Engineer: An arginine on the target hydrogen-bonds to the backbone of our 70-residue minibinder, where a binder loop runs into its last strand. The target is the UV damage repair endonuclease UvsE from Bacillota.

Target sequence: MSTNIKRRLVIENDEKNYTINDVLLISSKIGIPVVFDNLHHEINGDNSDIKEIILKCRKTWREKDGLQKIHYSQQAKGKKVGKHSDTIEPKTFLNFLKKIKGIDLDIMFEVKDKNISVEKIHDILKNKAHV

Starting binder: MKILNTEPPPSSKKSAKEIFEELKEFFKENGELVSSEEYDGYYILLVKVVGMNLRIDIFPDYDEILLKLQ

How do they fit together?

Analyst: Every structure and effect on binding here is a model's prediction, with no assay behind it. That arginine is Arg8. The binder's last strand pairs with the target around Val10, its N-terminal segment pairs with target Ile107 and Phe109, and its helix covers target Ile5. Each candidate edits the incumbent, the best binder so far.

Engineer: Should glutamine in place of Asn53 go into the affinity-maturation round?

Analyst: Optional; predicted binding seems unaffected. Either amide only grazes target Tyr18 from the binder's third strand, so Asn53 stays.

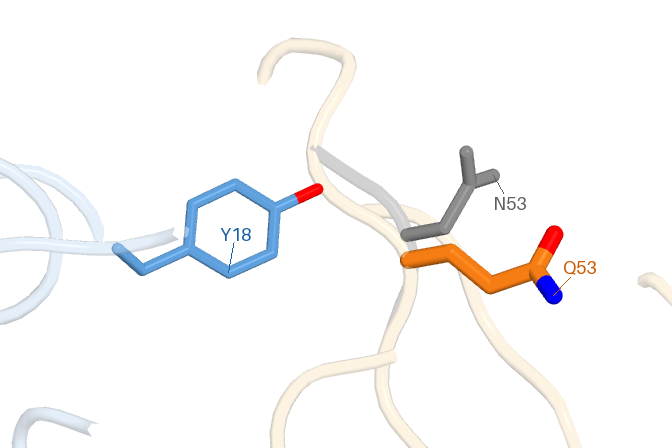
Glutamine (orange) in place of Asn53 (gray), with target Tyr18 in blue. Here and below, any dashes link polar atoms that lie close in one sampled model; the discussion ignores those that don't recur across predictions.

Engineer: Could phenylalanine in place of Leu54 give the binder a tighter hold?

Analyst: Yes, a tighter predicted hold, and this becomes the incumbent. Both side chains rest against target Ile11 and Ile26, but the ring may fill that hydrophobic patch better. Elsewhere, binder Glu64 gains a hydrogen bond to target His71.

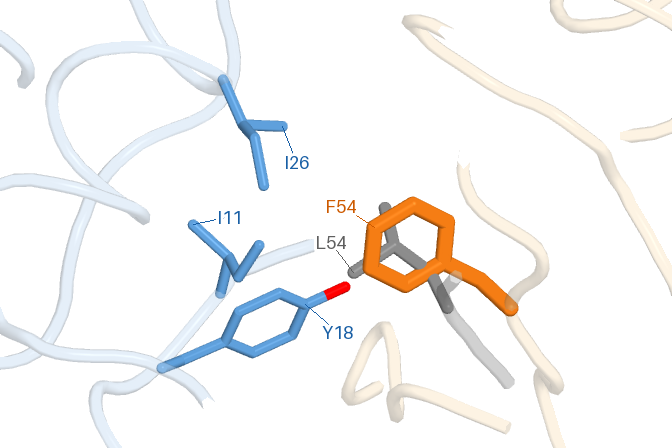
Phenylalanine in place of Leu54, with target Ile11, Tyr18 and Ile26.

Engineer: Does aspartate in place of Glu7 weaken or strengthen the grip?

Analyst: It strengthens the modelled grip and is carried forward. In the incumbent, this loop glutamate has no stable partner, whereas aspartate forms a salt bridge with target Lys114. The shorter side chain perhaps positions the same charge better.

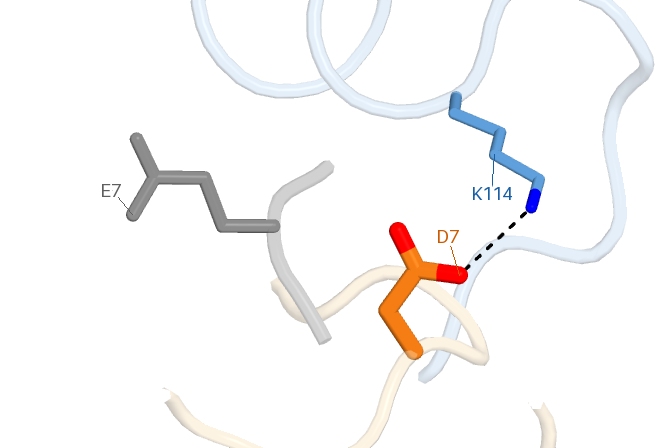
Aspartate in place of Glu7 near target Lys114, with the old binder overlaid on the new pose.

Engineer: How should asparagine in place of Glu64 rank against the incumbent?

Analyst: Far below it in predicted binding. Glutamate, just before the last strand, forms a salt bridge with target Lys69 and a hydrogen bond with His71. The shorter, neutral asparagine keeps only a contact with target Val10, so the lost polar pairing is the likely cost.

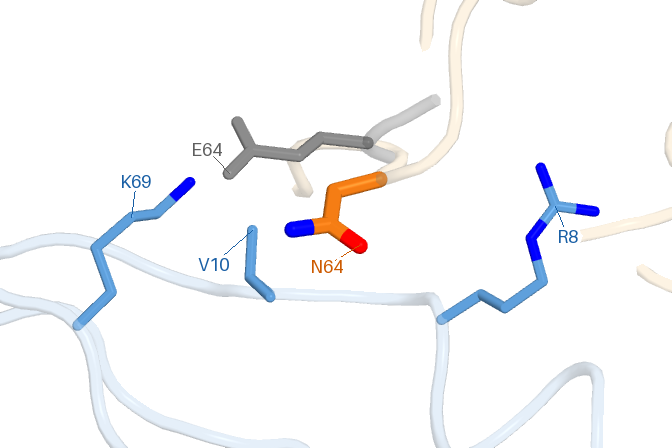
Asparagine in place of Glu64 near target Arg8, Val10 and Lys69, with the old binder overlaid on the new pose.

Engineer: Do phenylalanine in place of Asp7 and glutamate in place of Leu67 improve or worsen binding?

Analyst: They greatly worsen predicted binding, leaving no reliable placement for the binder. One removes the charge paired with target Lys114; the other puts a charge where leucine meets hydrophobic target Leu9. Either could be responsible.

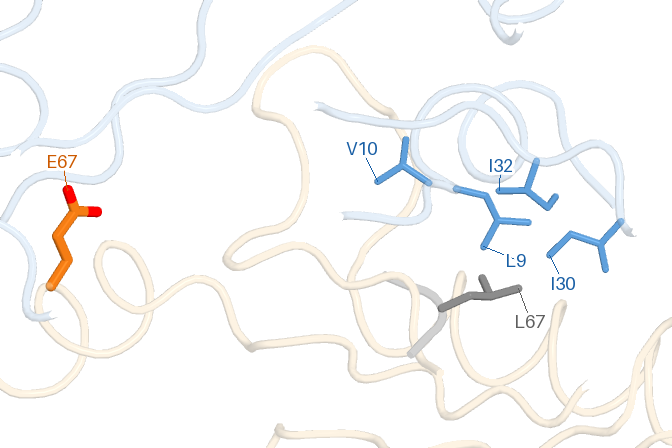
Glutamate in place of Leu67, overlaid on the earlier pose near target Leu9, Val10, Ile30 and Ile32.

Engineer: Should leucine in place of Lys2 go into the maturation round?

Analyst: No; it seems to undermine computed binding severely. Lys2 makes backbone hydrogen bonds with target Asp106 and Ile107. Leucine instead settles against target Leu97 and Leu105, which binder Met1 leaves, and the pose shifts. A new hydrophobic residue may pull this segment out of register.

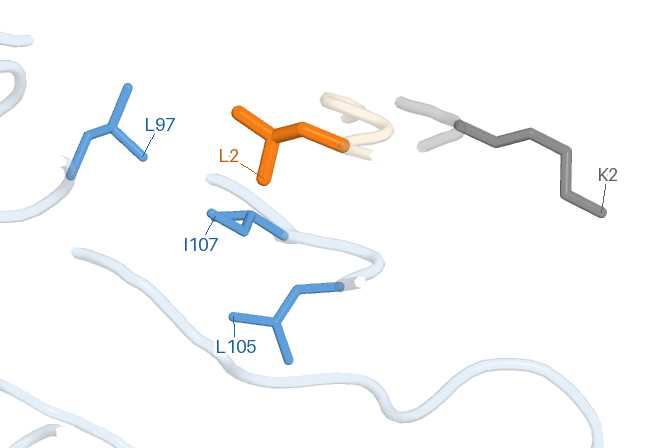
Leucine in place of Lys2 near target Leu97, Leu105 and Ile107, with the old binder overlaid on the new pose.

Engineer: Could isoleucine in place of Leu67, with alanine in place of Leu69, tighten the hold?

Analyst: Yes, a tighter hold is predicted, and both join the incumbent. Ile67 keeps target Leu9, adds packing with Val10, Ile11 and Ile32, and extends the backbone pairing to Glu12. Ala69 keeps target Tyr18 and trades Ile26 for Asp14. Beta-branched isoleucine generally suits a strand, but neither edit can take sole credit. Binder Asp7 loses its salt bridge here.

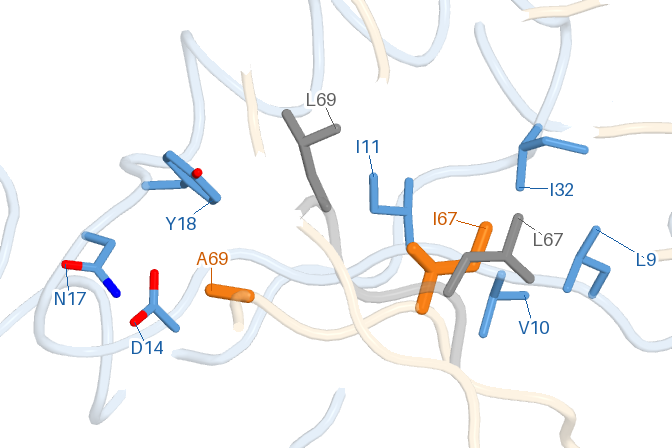
Isoleucine in place of Leu67 and alanine in place of Leu69, with target Leu9, Val10, Ile11, Asp14, Tyr18 and Ile32.

Engineer: Does phenylalanine in place of Ser12 weaken or strengthen the grip?

Analyst: It sharply weakens the predicted grip. This loop serine hydrogen-bonds to target Arg8, while the ring merely leans on it. Binder Tyr62 and Asp63 also lose their backbone bonds to that arginine, suggesting that bulk disrupts the surrounding network.

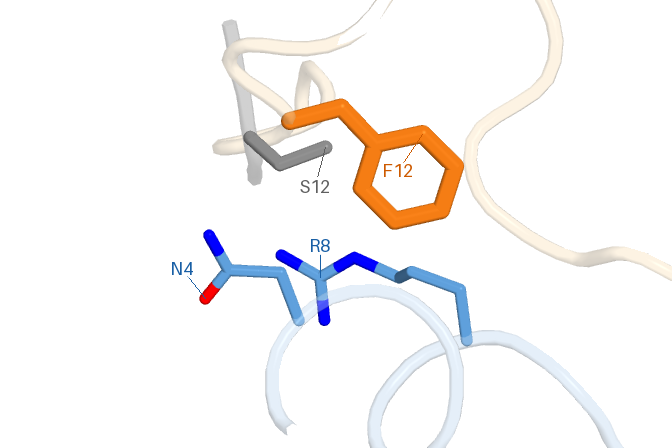
Phenylalanine in place of Ser12, with target Asn4 and Arg8.

Engineer: Where does a candidate with threonine in place of Asn5 and aspartate in place of Glu64 rank?

Analyst: Below the incumbent in predicted binding. Thr5 hydrogen-bonds to target Asn115 but gives up Val118. Asp64 forms salt bridges with target Lys69 and Arg8 but loses His71 and Val10. Reach may matter as well as charge, though the two edits cannot be separated.

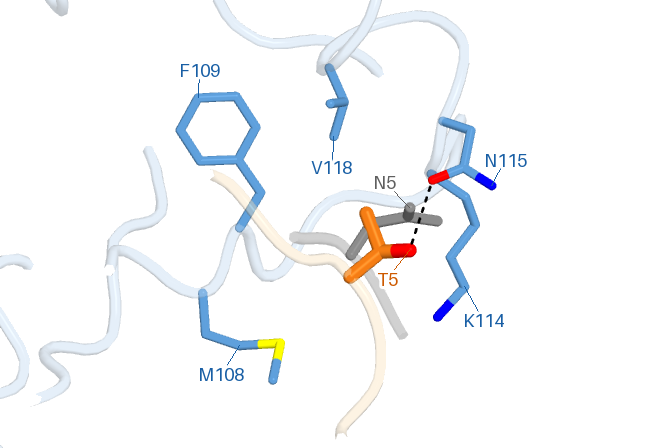
Threonine in place of Asn5, with target Lys114, Asn115 and Val118.

Engineer: Can you tell me whether glutamate in place of Leu4, with tyrosine in place of Glu64, improves or worsens binding?

Analyst: Predicted binding is far worse, and no dependable complex emerges. The pair removes both a hydrophobic partner for target Met108 and the acid facing target Lys69. Their shares of the damage are unknown.

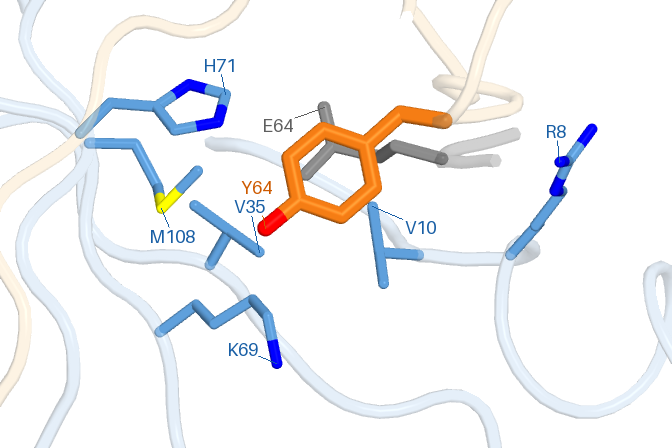
Tyrosine in place of Glu64, with target Arg8, Val10, Lys69, His71 and Met108.

Engineer: Should arginine in place of Ile19 and serine in place of Gln70 go into maturation?

Analyst: No; they seem to undermine modelled binding badly. On the helix, Ile19 lies against target Ile5, while arginine turns to target Arg7 and bonds to its backbone. At the C-terminus, serine loses a faint contact with target Asn17. Disturbed helix packing is a plausible cause, but neither edit is isolated.

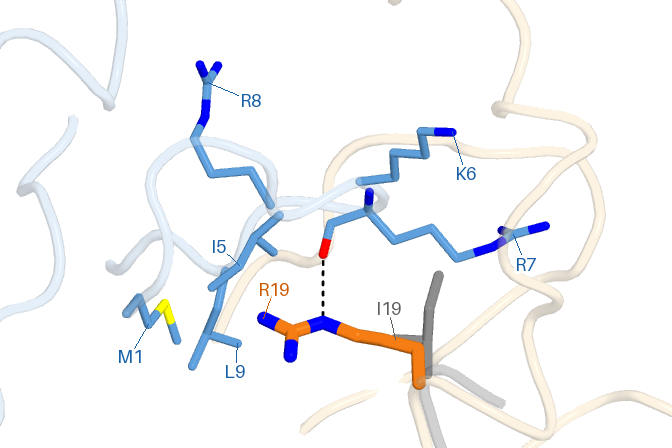
Arginine in place of Ile19, with target Ile5, Arg7 and Arg8.

Engineer: Could leucine in place of Ile3 give a tighter hold?

Analyst: No, the expected hold stays similar, so Ile3 remains. Leucine keeps target Phe109 and His122, exchanging Phe93 and Val118 for Ile107 and Ile121. This hydrophobic surface apparently accepts either shape.

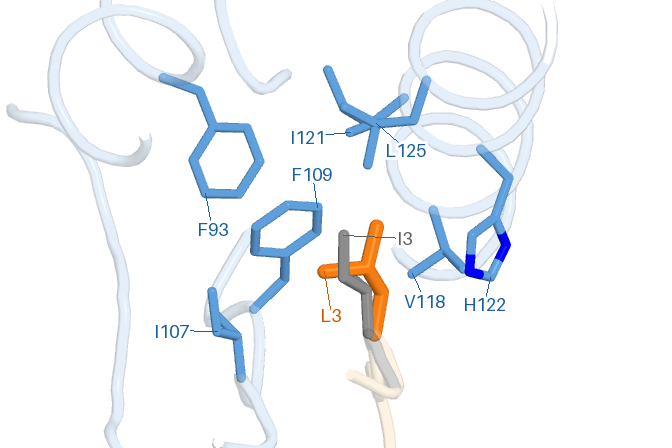
Leucine in place of Ile3, with target Phe93, Ile107, Phe109, Val118, Ile121 and His122.

Engineer: Does phenylalanine in place of Glu64 weaken or strengthen the grip?

Analyst: It greatly weakens the computed grip. The ring touches target Arg8, Val10 and Lys69, but offers no salt bridge to Lys69 or hydrogen bond to His71. Packing seems a poor substitute for them.

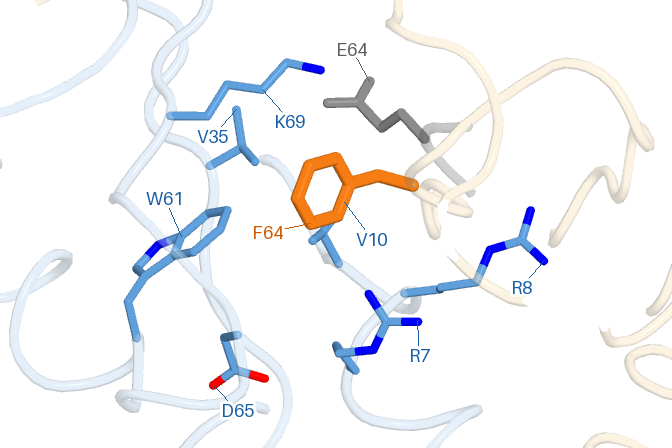
Phenylalanine in place of Glu64, with target Arg8, Val10 and Lys69.

Engineer: How should phenylalanine in place of Leu4 rank?

Analyst: Level with the incumbent in predicted binding, so Leu4 stays. Both residues cover target Met108 and keep the backbone pairing with Ile107 and Phe109. The ring's added packing against target Lys69 and Ile107 brings no evident benefit.

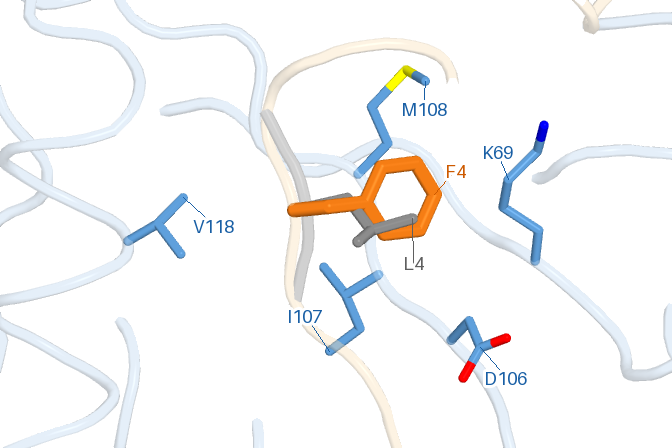
Phenylalanine in place of Leu4, with target Lys69, Ile107 and Met108.

Engineer: Does aspartate in place of Pro8 improve or worsen binding?

Analyst: It improves predicted binding and enters the incumbent. Neither residue has a lasting target contact, so direct contacts don't explain the gain. Removing proline may let the loop resettle: binder Asn5 now hydrogen-bonds to target Asn115, and binder Thr6 and Asp7 touch target Met108 and Lys114, respectively.

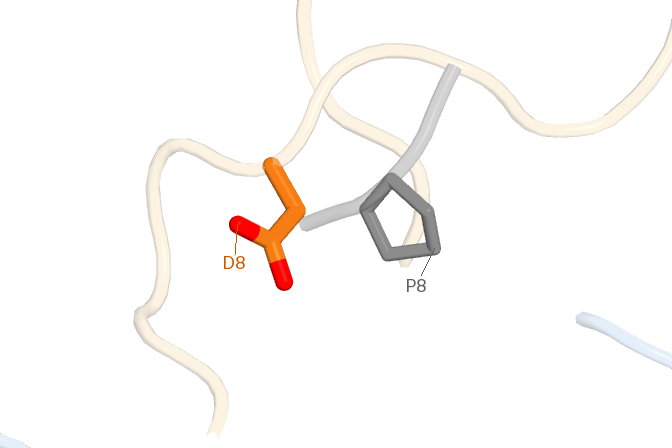
Aspartate in place of Pro8, with no target residue close enough to draw.

Engineer: Should alanine in place of Leu23 and histidine in place of Glu64 go into maturation?

Analyst: No; predicted binding falls steeply. Leu23 on the helix meets target Leu9, while alanine only brushes target Ile5. His64 hydrogen-bonds to target Lys69, but the salt bridge and the bond to target His71 disappear. Both edits may contribute.

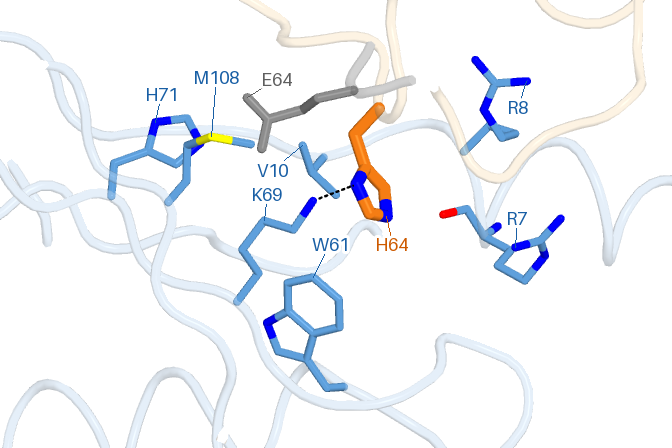
Histidine in place of Glu64, with target Arg8, Val10, Lys69 and His71.

Engineer: On the present incumbent, could leucine in place of Ile3 tighten the hold?

Analyst: No, the modelled hold again stays similar, and Ile3 is retained. Leucine keeps target Phe109, Val118 and Ile121 and swaps Phe93 for His122, apparently an even trade.

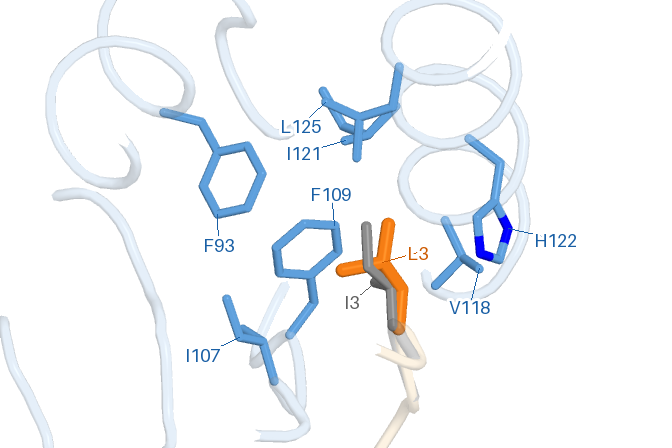
Leucine in place of Ile3, with target Phe93, Phe109, Val118, Ile121 and His122.

Engineer: Does serine in place of Ile65 weaken or strengthen the grip?

Analyst: It drastically weakens the predicted grip, and the binder's position becomes uncertain. Ile65 pairs its backbone with target Arg8 and Val10 and nestles against Arg8 and Leu9. Serine could make the same backbone bonds, so isoleucine's hydrophobic bulk and strand preference probably support that pairing.

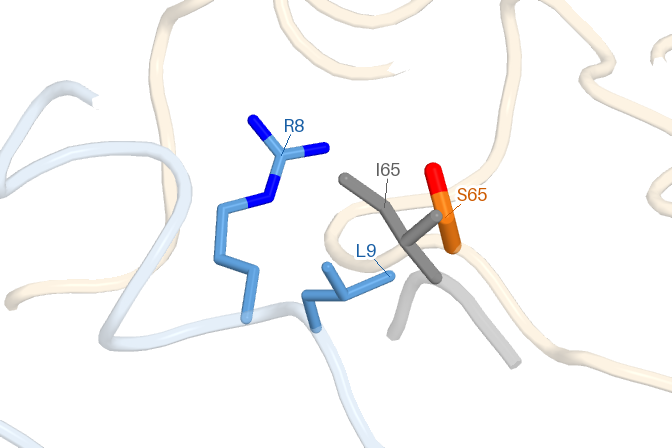
Serine in place of Ile65, overlaid on the earlier pose near target Arg8 and Leu9.

Engineer: Which design is best overall?

Analyst: The one carrying Asp7, Asp8, Phe54, Ile67 and Ala69. It ranks far above the start in predicted binding, with a confidently modelled interface.

Final binder: MKILNTDDPPSSKKSAKEIFEELKEFFKENGELVSSEEYDGYYILLVKVVGMNFRIDIFPDYDEILIKAQ

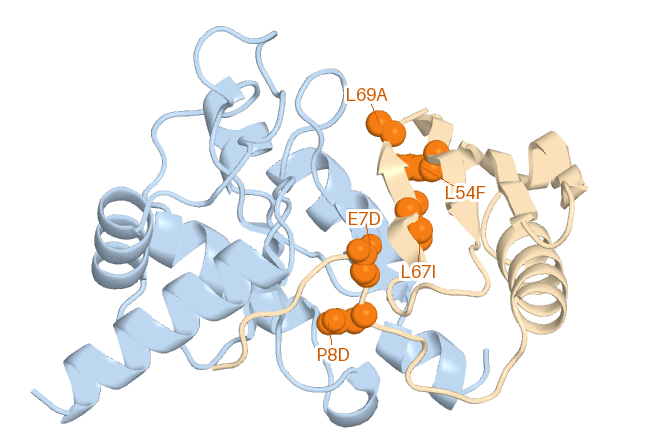
The final complex, with the target pale blue, the binder pale orange and side chains that differ from the start as orange spheres.

Engineer: What does this target want from a binder?

Analyst: The predictions favor backbone pairing at both ends of the binder, supported by hydrophobic side chains. At the N-terminus, position 3 accepts isoleucine or leucine beside target Phe109, and position 4 accepts leucine or phenylalanine over target Met108. The last strand favors Ile65, with Ile67 and Ala69 as a pair, while neighbouring Phe54 covers target Ile11 and Ile26.

Among polar positions, they favor Glu64 facing target Lys69 and His71; every candidate replacing it fares worse. They also favor small, hydrogen-bonding Ser12 beside target Arg8, Asp7 with its salt bridge to target Lys114 in the final design, and aspartate over proline at binder position 8.

They argue against leucine at binder position 2, a bulky ring at 12, a neutral residue at 64 and serine at 65. Charges at 4, 19 or 67 and alanine at 23 also look risky, though that evidence comes only from paired edits.